User: The target is acylphosphatase from Thermogymnomonas acidicola: MGMKSYRVRFFGRVQGVNFRRSTADMARRLGVRGWVMNMPDGSVEALLQGPEERVRELVDYCRTSIRLASVTRVQLEEVEAEEFMDFTVRL
The starting binder is an antibody Fv: VH: QVQLVQSGAEVKKPGSSVKVSCRASGGKFSTYATSWVRQAPGQGLEWMGGILPFFGTTHYAQKFQGRVTITADASTSTAYMELSSLRSEDTAVYYCARDWGELTPGGIFAPNSLDYWGQGTLVTVSS VL: AIRMTQSPSSVSASVGDRVTITCRASQSVNNNFAWYQQKPGKAPKLLIYSSTLKGSGVPSRFSGSGSGTDFTLTISSLQPEDFATYYCQQEDGSPLTFGPGTKVDIK

Backbone model:
Amino acid sequence: MGMKSYRVRFFGRVQGVNFRRSTADMARRLGVRGWVMNMPDGSVEALLQGPEERVRELVDYCRTSIRLASVTRVQLEEVEAEEFMDFTVRL
Amino acid sequence: QVQLVQSGAEVKKPGSSVKVSCRASGGKFSTYATSWVRQAPGQGLEWMGGILPFFGTTHYAQKFQGRVTITADASTSTAYMELSSLRSEDTAVYYCARDWGELTPGGIFAPNSLDYWGQGTLVTVSS
Amino acid sequence: AIRMTQSPSSVSASVGDRVTITCRASQSVNNNFAWYQQKPGKAPKLLIYSSTLKGSGVPSRFSGSGSGTDFTLTISSLQPEDFATYYCQQEDGSPLTFGPGTKVDIK
């Protein structure tokens, strides 16, 4: 089973707490591609591209292990997306 | 188009178990939760529990805790509900439904709205 | 568990009538509230979610309102295909709970 793409939205205290950088660092370690960005409503959205197990590991890390963050809700949907070669932080 | 197709009707003896399958088509099975709701003859709807396969997390209504087991097989896009120690009051139509439920901070599935439903599976428990 | 009540338990109505169904939750559920339509022998169909938002393919004659503990489903002009049982549901707490249903019958 190859690469799949997932749109994920993290809610809670997730902006201004190093969330995007922590997500990007872990994504690169796991070989997950895509992007992460702050949303106007205070949430963080990411597009995560990789094997389902690696994407799940990344989402679990983001939900539980970013010290200054407090994630209260996670939305996740499999989507169609173009192929990415890296993982970027978007503004 | 999302479709949920359930296994056929069953007649069971008290004390036995039943396992109902729910095969999803139309994609995205692993990232949507599947909930199970039953409806006894002439009665309303009762949520039993659900599973969010992507995270491997389940949530059962306390009333059914210990008697219900909900599983999923992402490779076949199929959810299963098994109810054990059947009694006559378990006679009902059992529905699966796609659930907009989300992962909570505790890592459990929190159920929500049910947008697509299976056709229902009648389970009759009689001596 | 959050208890749900519905009123009326049944209503007889004619095509073209305005039908109003109410539901009350035993505690505030904010806007975490849905309505379902069920025809005899069929699975329920989602009509309204988040108290006011229409599900996919739901005709404009259906509308939902309310927040907190009191919620209303309105059918502005009843059509022949609307004769069914309607259930409310709270989705704020676990377990999900449904109202006892309101049957809308032909007068």
Where do they meet?

Model: All structures and binding effects here come from computed models of the complex, not from measurements. HC and LC mark the binder's heavy and light chains, each numbered sequentially rather than by an antibody scheme.

The site spans target helix residues E52, V55, R56, V59, D60 and R63, and strand residues Y6 and T72 through E78. In CDR-H1, HC K28 forms a salt bridge with target E77, while HC T31 rests against target Y6, L76 and E77. In CDR-H2, HC F54 lies among target Y6, E52, V55, R56 and L76, and HC F55 touches target R56 and V59. In CDR-H3, HC E102, L103 and P105 meet target R63 and the strand from T72 to Q75.

User: True or false: HC P105->E weakens predicted binding.

Model: False, it is predicted to bind more strongly. The proline's backbone hydrogen bond to target R63 gives way to a backbone-to-backbone bond with target T72, and packing on T72 remains. Glutamate has the backbone NH that proline lacks, which may help the loop pair with the strand. This variant becomes the working design, the reference until something improves on it.

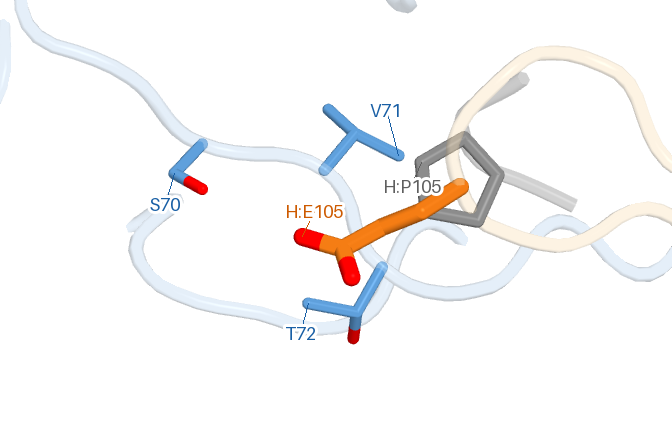
HC P105->E beside target S70, V71 and T72, with the old side chain gray, the new one orange and target residues blue. Each close-up shows one of several predicted models, with close polar atoms joined by dashes; the text follows the consensus of the predictions, so the two can differ.

User: My colleague expects HC L103->A to bind more poorly than the working design. Is that so?

Model: Yes, predicted binding is far poorer. The leucine lies against target R63 and shares a backbone hydrogen bond with target V74. With alanine, no reliable bound arrangement emerges. Alanine could make the same backbone bond, so the larger hydrophobic side chain probably matters. Leucine stays.

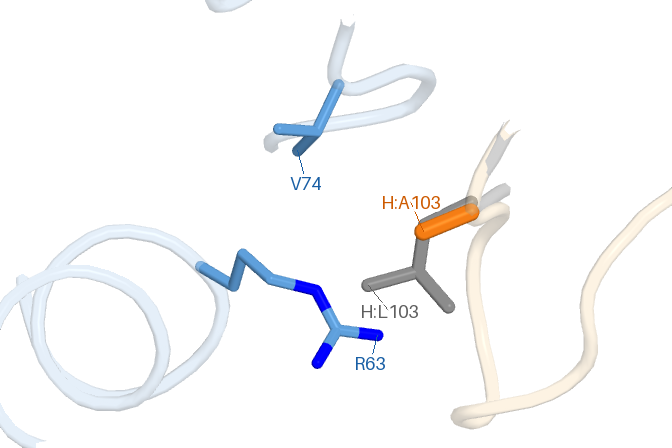
HC L103->A with target R63 and V74.

User: With HC T31->A and HC T104->D together, is modelled binding less or more avid?

Model: Less avid in the model. HC T31 packs against target Y6 and L76, whereas alanine touches target E78 instead. In CDR-H3, HC T104 grazes target T72 and R73, and aspartate grazes only T72. The lost threonine packing is a plausible cause, but this step cannot separate the mutations. Neither is kept.

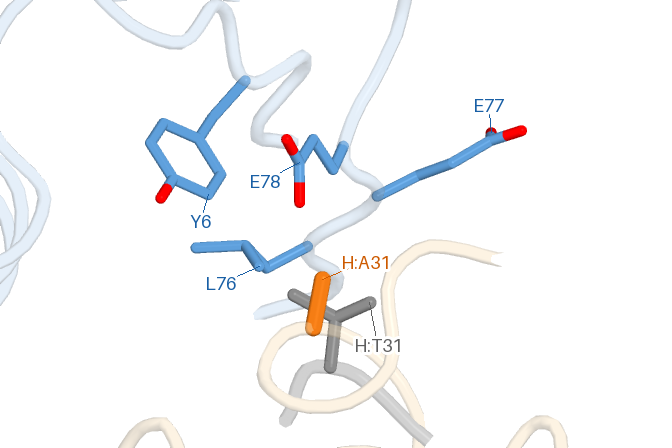
HC T31->A with target Y6, L76, E77 and E78.

User: True or false: HC F55->V with HC G107->D gives a weaker predicted binder.

Model: True, it is predicted to be much weaker. In the working design, HC F55 covers target V59, and HC G107 in CDR-H3 just brushes target R63. The variant cannot be placed with confidence. Valine may fall short of V59, or aspartate may disturb the loop, or both. The pair is dropped.

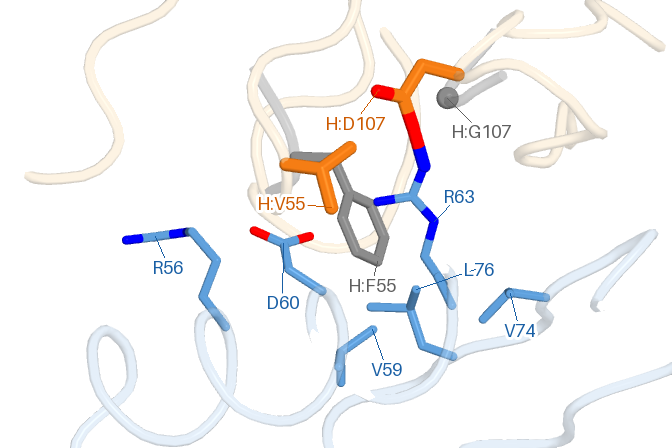
HC F55->V and HC G107->D with target R56, V59, D60, R63, V74 and L76.

User: Is my colleague justified in expecting poorer binding from HC K28->F?

Model: No, predicted binding is comparable. In the working design, the lysine leans on target E78 and no longer shows its initial salt bridge. Phenylalanine keeps that packing and also reaches target V79, without a clear gain. The positive charge therefore seems dispensable, though the working design retains lysine.

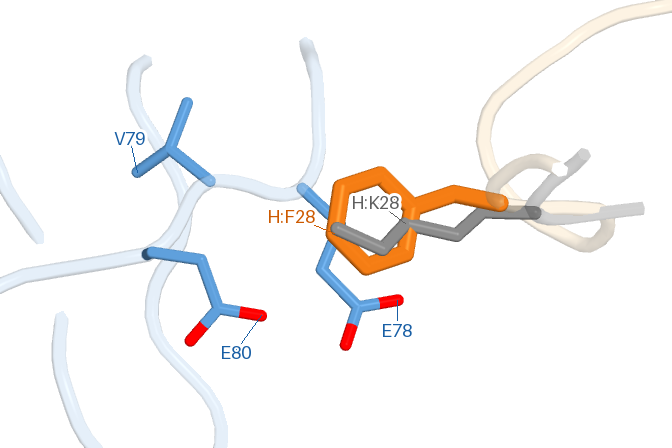
HC K28->F with target E78, V79 and E80.

User: Is HC G107->F expected to bind less or more avidly?

Model: Less avidly, by the prediction. Where glycine only skims target R63, the ring packs against it, but HC L103 loses its own contact with that arginine. The new contact may come at the expense of a more useful one. Glycine stays.

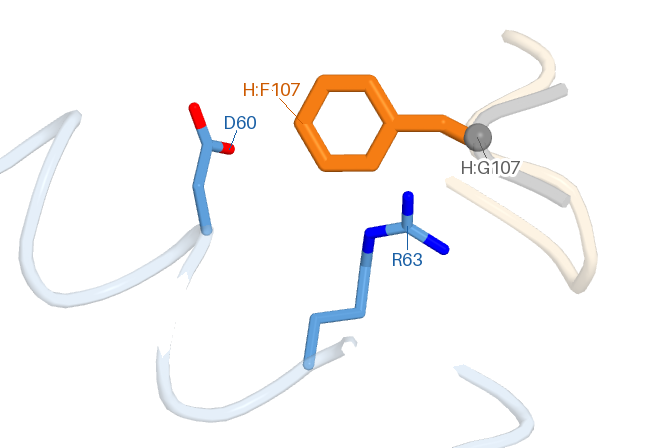
HC G107->F with target D60 and R63.

User: True or false: HC L103->P weakens modelled binding.

Model: True, modelled binding is far weaker. Leucine's packing on target R63 and backbone bond to target V74 give way to a complex too uncertain to interpret. Proline cannot donate a backbone hydrogen bond and, like alanine, lacks leucine's reach, so it probably suits this strand contact poorly. It is not kept.

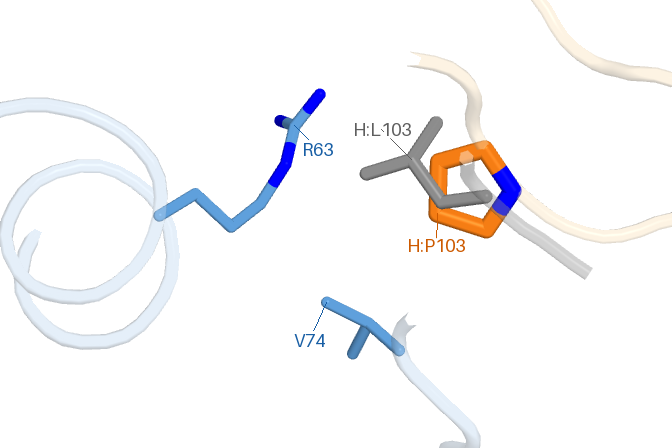
HC L103->P with target R63 and V74.

User: My colleague predicts poorer binding for HC S30->W with HC T31->G. Do you agree?

Model: Yes, computed binding is much poorer. HC S30 lightly touches target E52 and HC T31 sits against target Y6 and L76, but the variant has no dependable placement. Tryptophan may crowd the interface, while glycine removes a packing side chain and may loosen CDR-H1. Either could be responsible, and both are discarded.

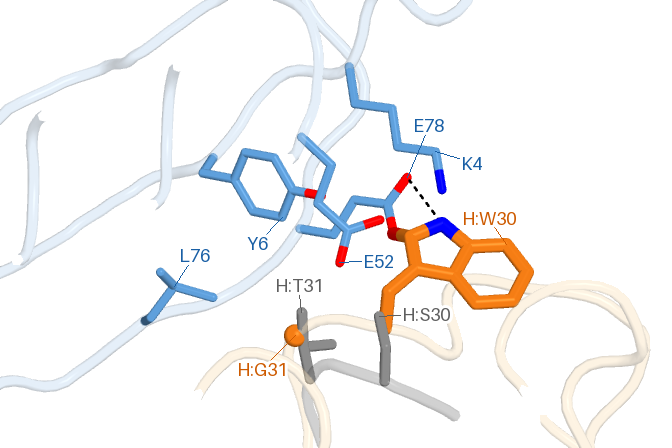
HC S30->W and HC T31->G with target K4, Y6, E52, L76 and E78.

User: Does HC W100->R with LC N32->K make predicted binding less or more avid?

Model: Far more avid, as predicted. Neither position, in CDR-H3 and CDR-L1 respectively, touches the target consistently before or after, so direct contacts do not explain the gain. Both mutations add positive charge, which might complement the site's acidic residues at a distance, or they might alter the loop shapes. Neither can be credited alone, and both enter the working design.

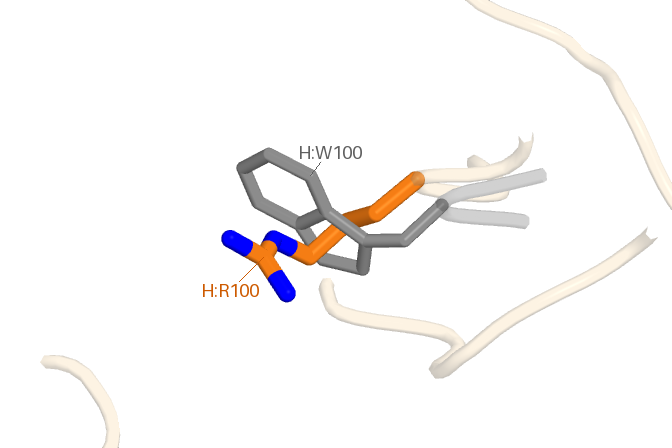
HC W100->R, with no target residue near enough to draw.

User: True or false: HC G107->Y lowers predicted affinity.

Model: True, predicted affinity falls sharply. Unlike glycine with its glancing contact, tyrosine packs against target R63 and hydrogen-bonds to target D60 and R63. Meanwhile, LC K32 comes close to target R73, another positive charge. That repulsion or a distorted loop may outweigh the new bonds. Glycine is retained.

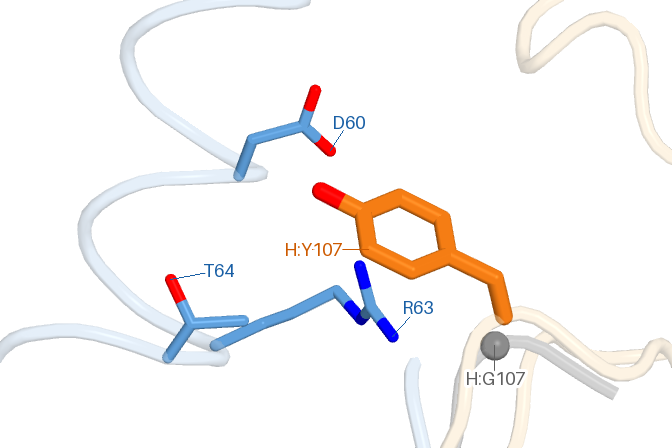
HC G107->Y with target D60, R63 and T64.

User: My colleague expects HC D99->G to bind more poorly. Does that hold?

Model: No, it is predicted to bind more strongly. Neither residue at this CDR-H3 position makes a lasting target contact, so the cause is unclear. Removing a negative charge may suit the target's acidic patches, or glycine may let the loop settle more comfortably. The mutation joins the working design.

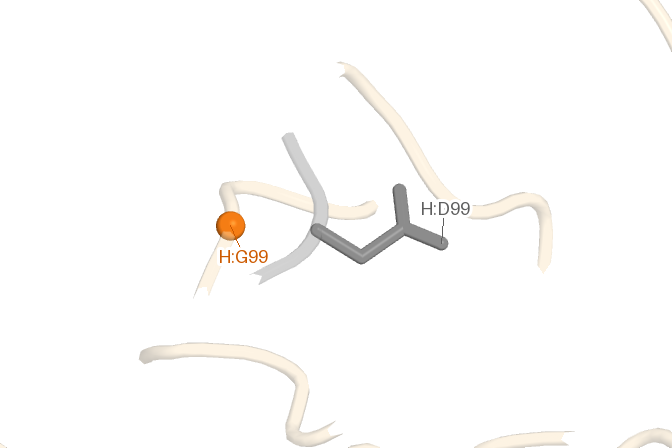
HC D99->G, with no target residue close enough to show.

User: Is HC G107->W modelled as binding less or more avidly?

Model: Less avidly in the model. Glycine's faint contact with target R63 disappears, and tryptophan finds no consistent partner. Phenylalanine, tyrosine and tryptophan all fare worse despite their different contacts, suggesting that the loop needs glycine's small size or backbone freedom. The working design is unchanged.

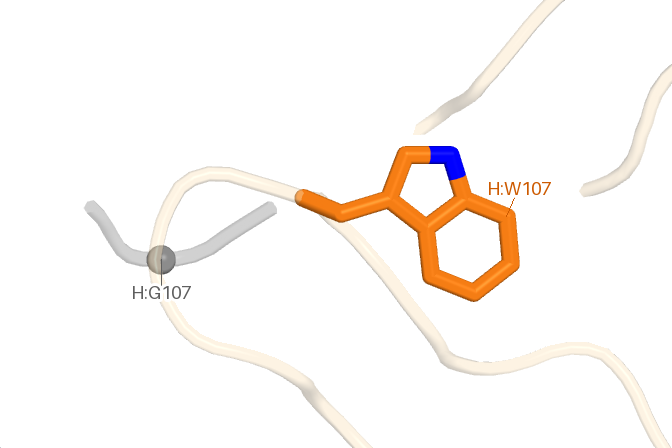
HC G107->W, with the old binder laid onto the new pose and no target residue near enough to draw.

User: True or false: HC F54->H makes a weaker predicted binder.

Model: True, predicted binding is far weaker. Phenylalanine nestles between helix and strands, against target Y6, E52, V55, R56 and L76, and its backbone hydrogen-bonds to R56. Histidine yields no trustworthy complex. Its smaller, more polar ring is probably a poor match for the nonpolar surfaces there, so phenylalanine stays.

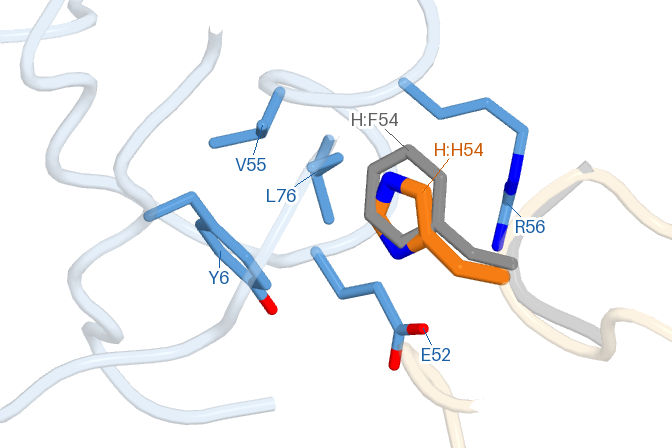
HC F54->H with target Y6, E52, V55, R56 and L76.

User: Should HC F54->E be expected to bind more poorly, as my colleague thinks?

Model: Yes, it is expected to bind much more poorly. The ring's packing is removed, and no convincing binding mode takes its place. Glutamate could in principle pair with target R56, but it would also put a charge beside target V55, L76 and the acidic E52. Both replacements point to a need for hydrophobic bulk, and this one is dropped too.

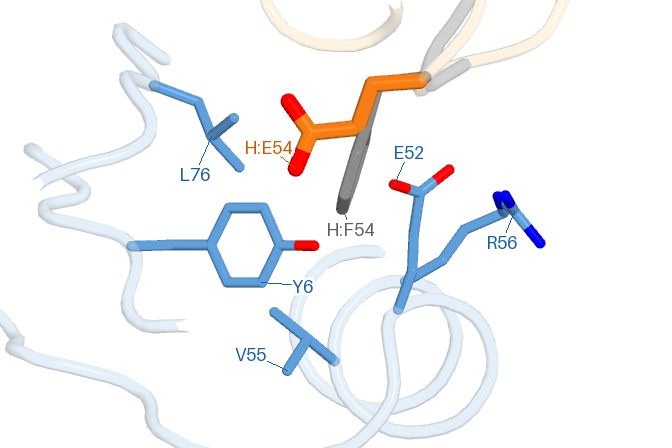
HC F54->E laid onto the earlier design's pose, with target Y6, E52, V55, R56 and L76.

User: Is predicted binding less or more avid with HC L103->I?

Model: About equally avid in the prediction. Isoleucine preserves both the packing on target R63 and the backbone bond to target V74, although HC E102 stops packing against target Q75. Set beside alanine and proline, this suggests that a sizeable aliphatic side chain on an ordinary backbone is enough. Leucine remains.

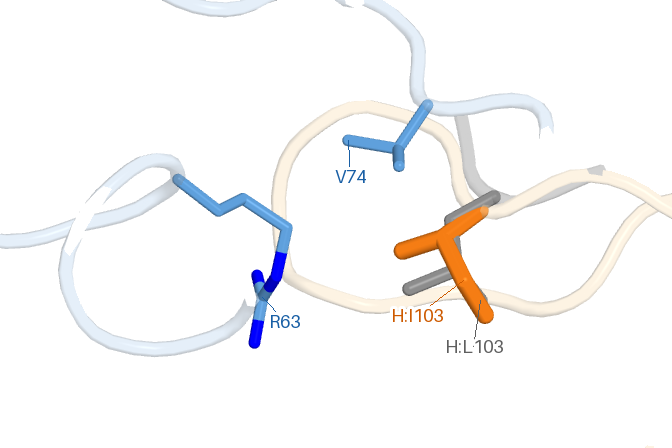
HC L103->I with target R63 and V74.

User: True or false: HC E105->D weakens computed binding.

Model: False, computed binding barely shifts. The shorter aspartate loses the packing against target T72 but keeps the backbone bond to it. That supports the backbone bond as the useful feature, although both residues are acidic, so charge may also contribute. Glutamate stays.

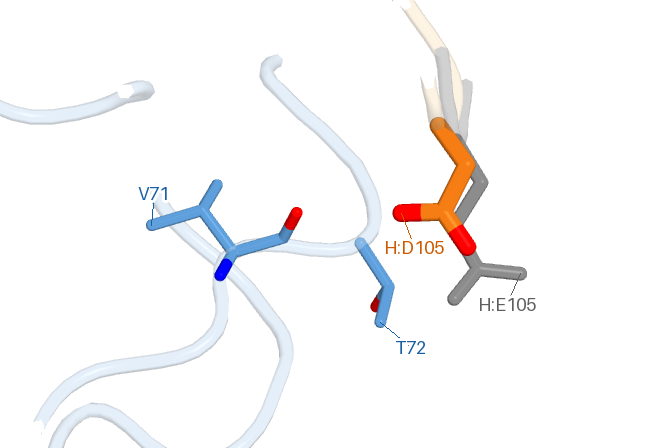
HC E105->D with target V71 and T72.

User: Which design is best overall?

Model: The design carrying HC D99->G, HC W100->R, HC P105->E and LC N32->K is predicted to bind far better than the start, with a confidently modelled interface.
Its sequence is: VH: QVQLVQSGAEVKKPGSSVKVSCRASGGKFSTYATSWVRQAPGQGLEWMGGILPFFGTTHYAQKFQGRVTITADASTSTAYMELSSLRSEDTAVYYCARGRGELTEGGIFAPNSLDYWGQGTLVTVSS VL: AIRMTQSPSSVSASVGDRVTITCRASQSVNNKFAWYQQKPGKAPKLLIYSSTLKGSGVPSRFSGSGSGTDFTLTISSLQPEDFATYYCQQEDGSPLTFGPGTKVDIK

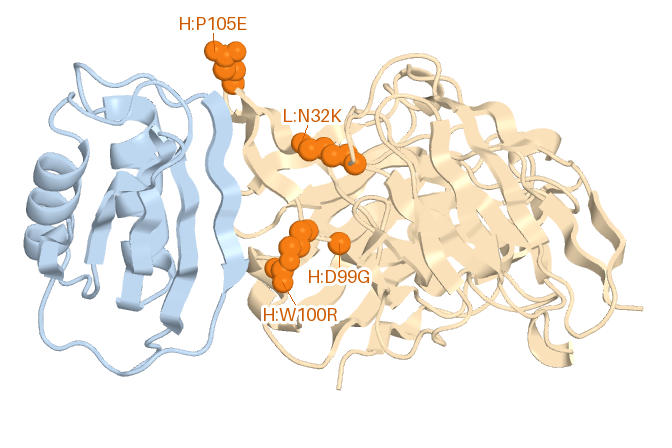
The whole final complex, with the target pale blue, the binder pale orange and side chains that differ from the start as orange spheres.

User: What does this target want from a binder?

Model: The predictions favor a hydrophobic ring at HC 54, between the target's helix and its Y6 and L76. They also favor a CDR-H3 that pairs with the target strand: leucine or isoleucine at HC 103, bonded to target V74 and resting on target R63, and glutamate or aspartate at HC 105, bonded to target T72. HC T31 and HC F55 look worth keeping, though that evidence comes only from paired mutations. HC 28 accepts lysine or phenylalanine.

Around this core, the final model has salt bridges from HC E102 to target R73 and from HC R100 to target E77, the latter not evident when the arginine first appears. HC R100 and LC K32 are favored as a pair, even though the lysine ends up near the like-charged target R73. Glycine is favored at HC 99 and HC 107.

The predictions argue against polar or charged replacements at HC 54, alanine or proline at HC 103, proline at HC 105, and aromatic side chains at HC 107, even those that add contacts.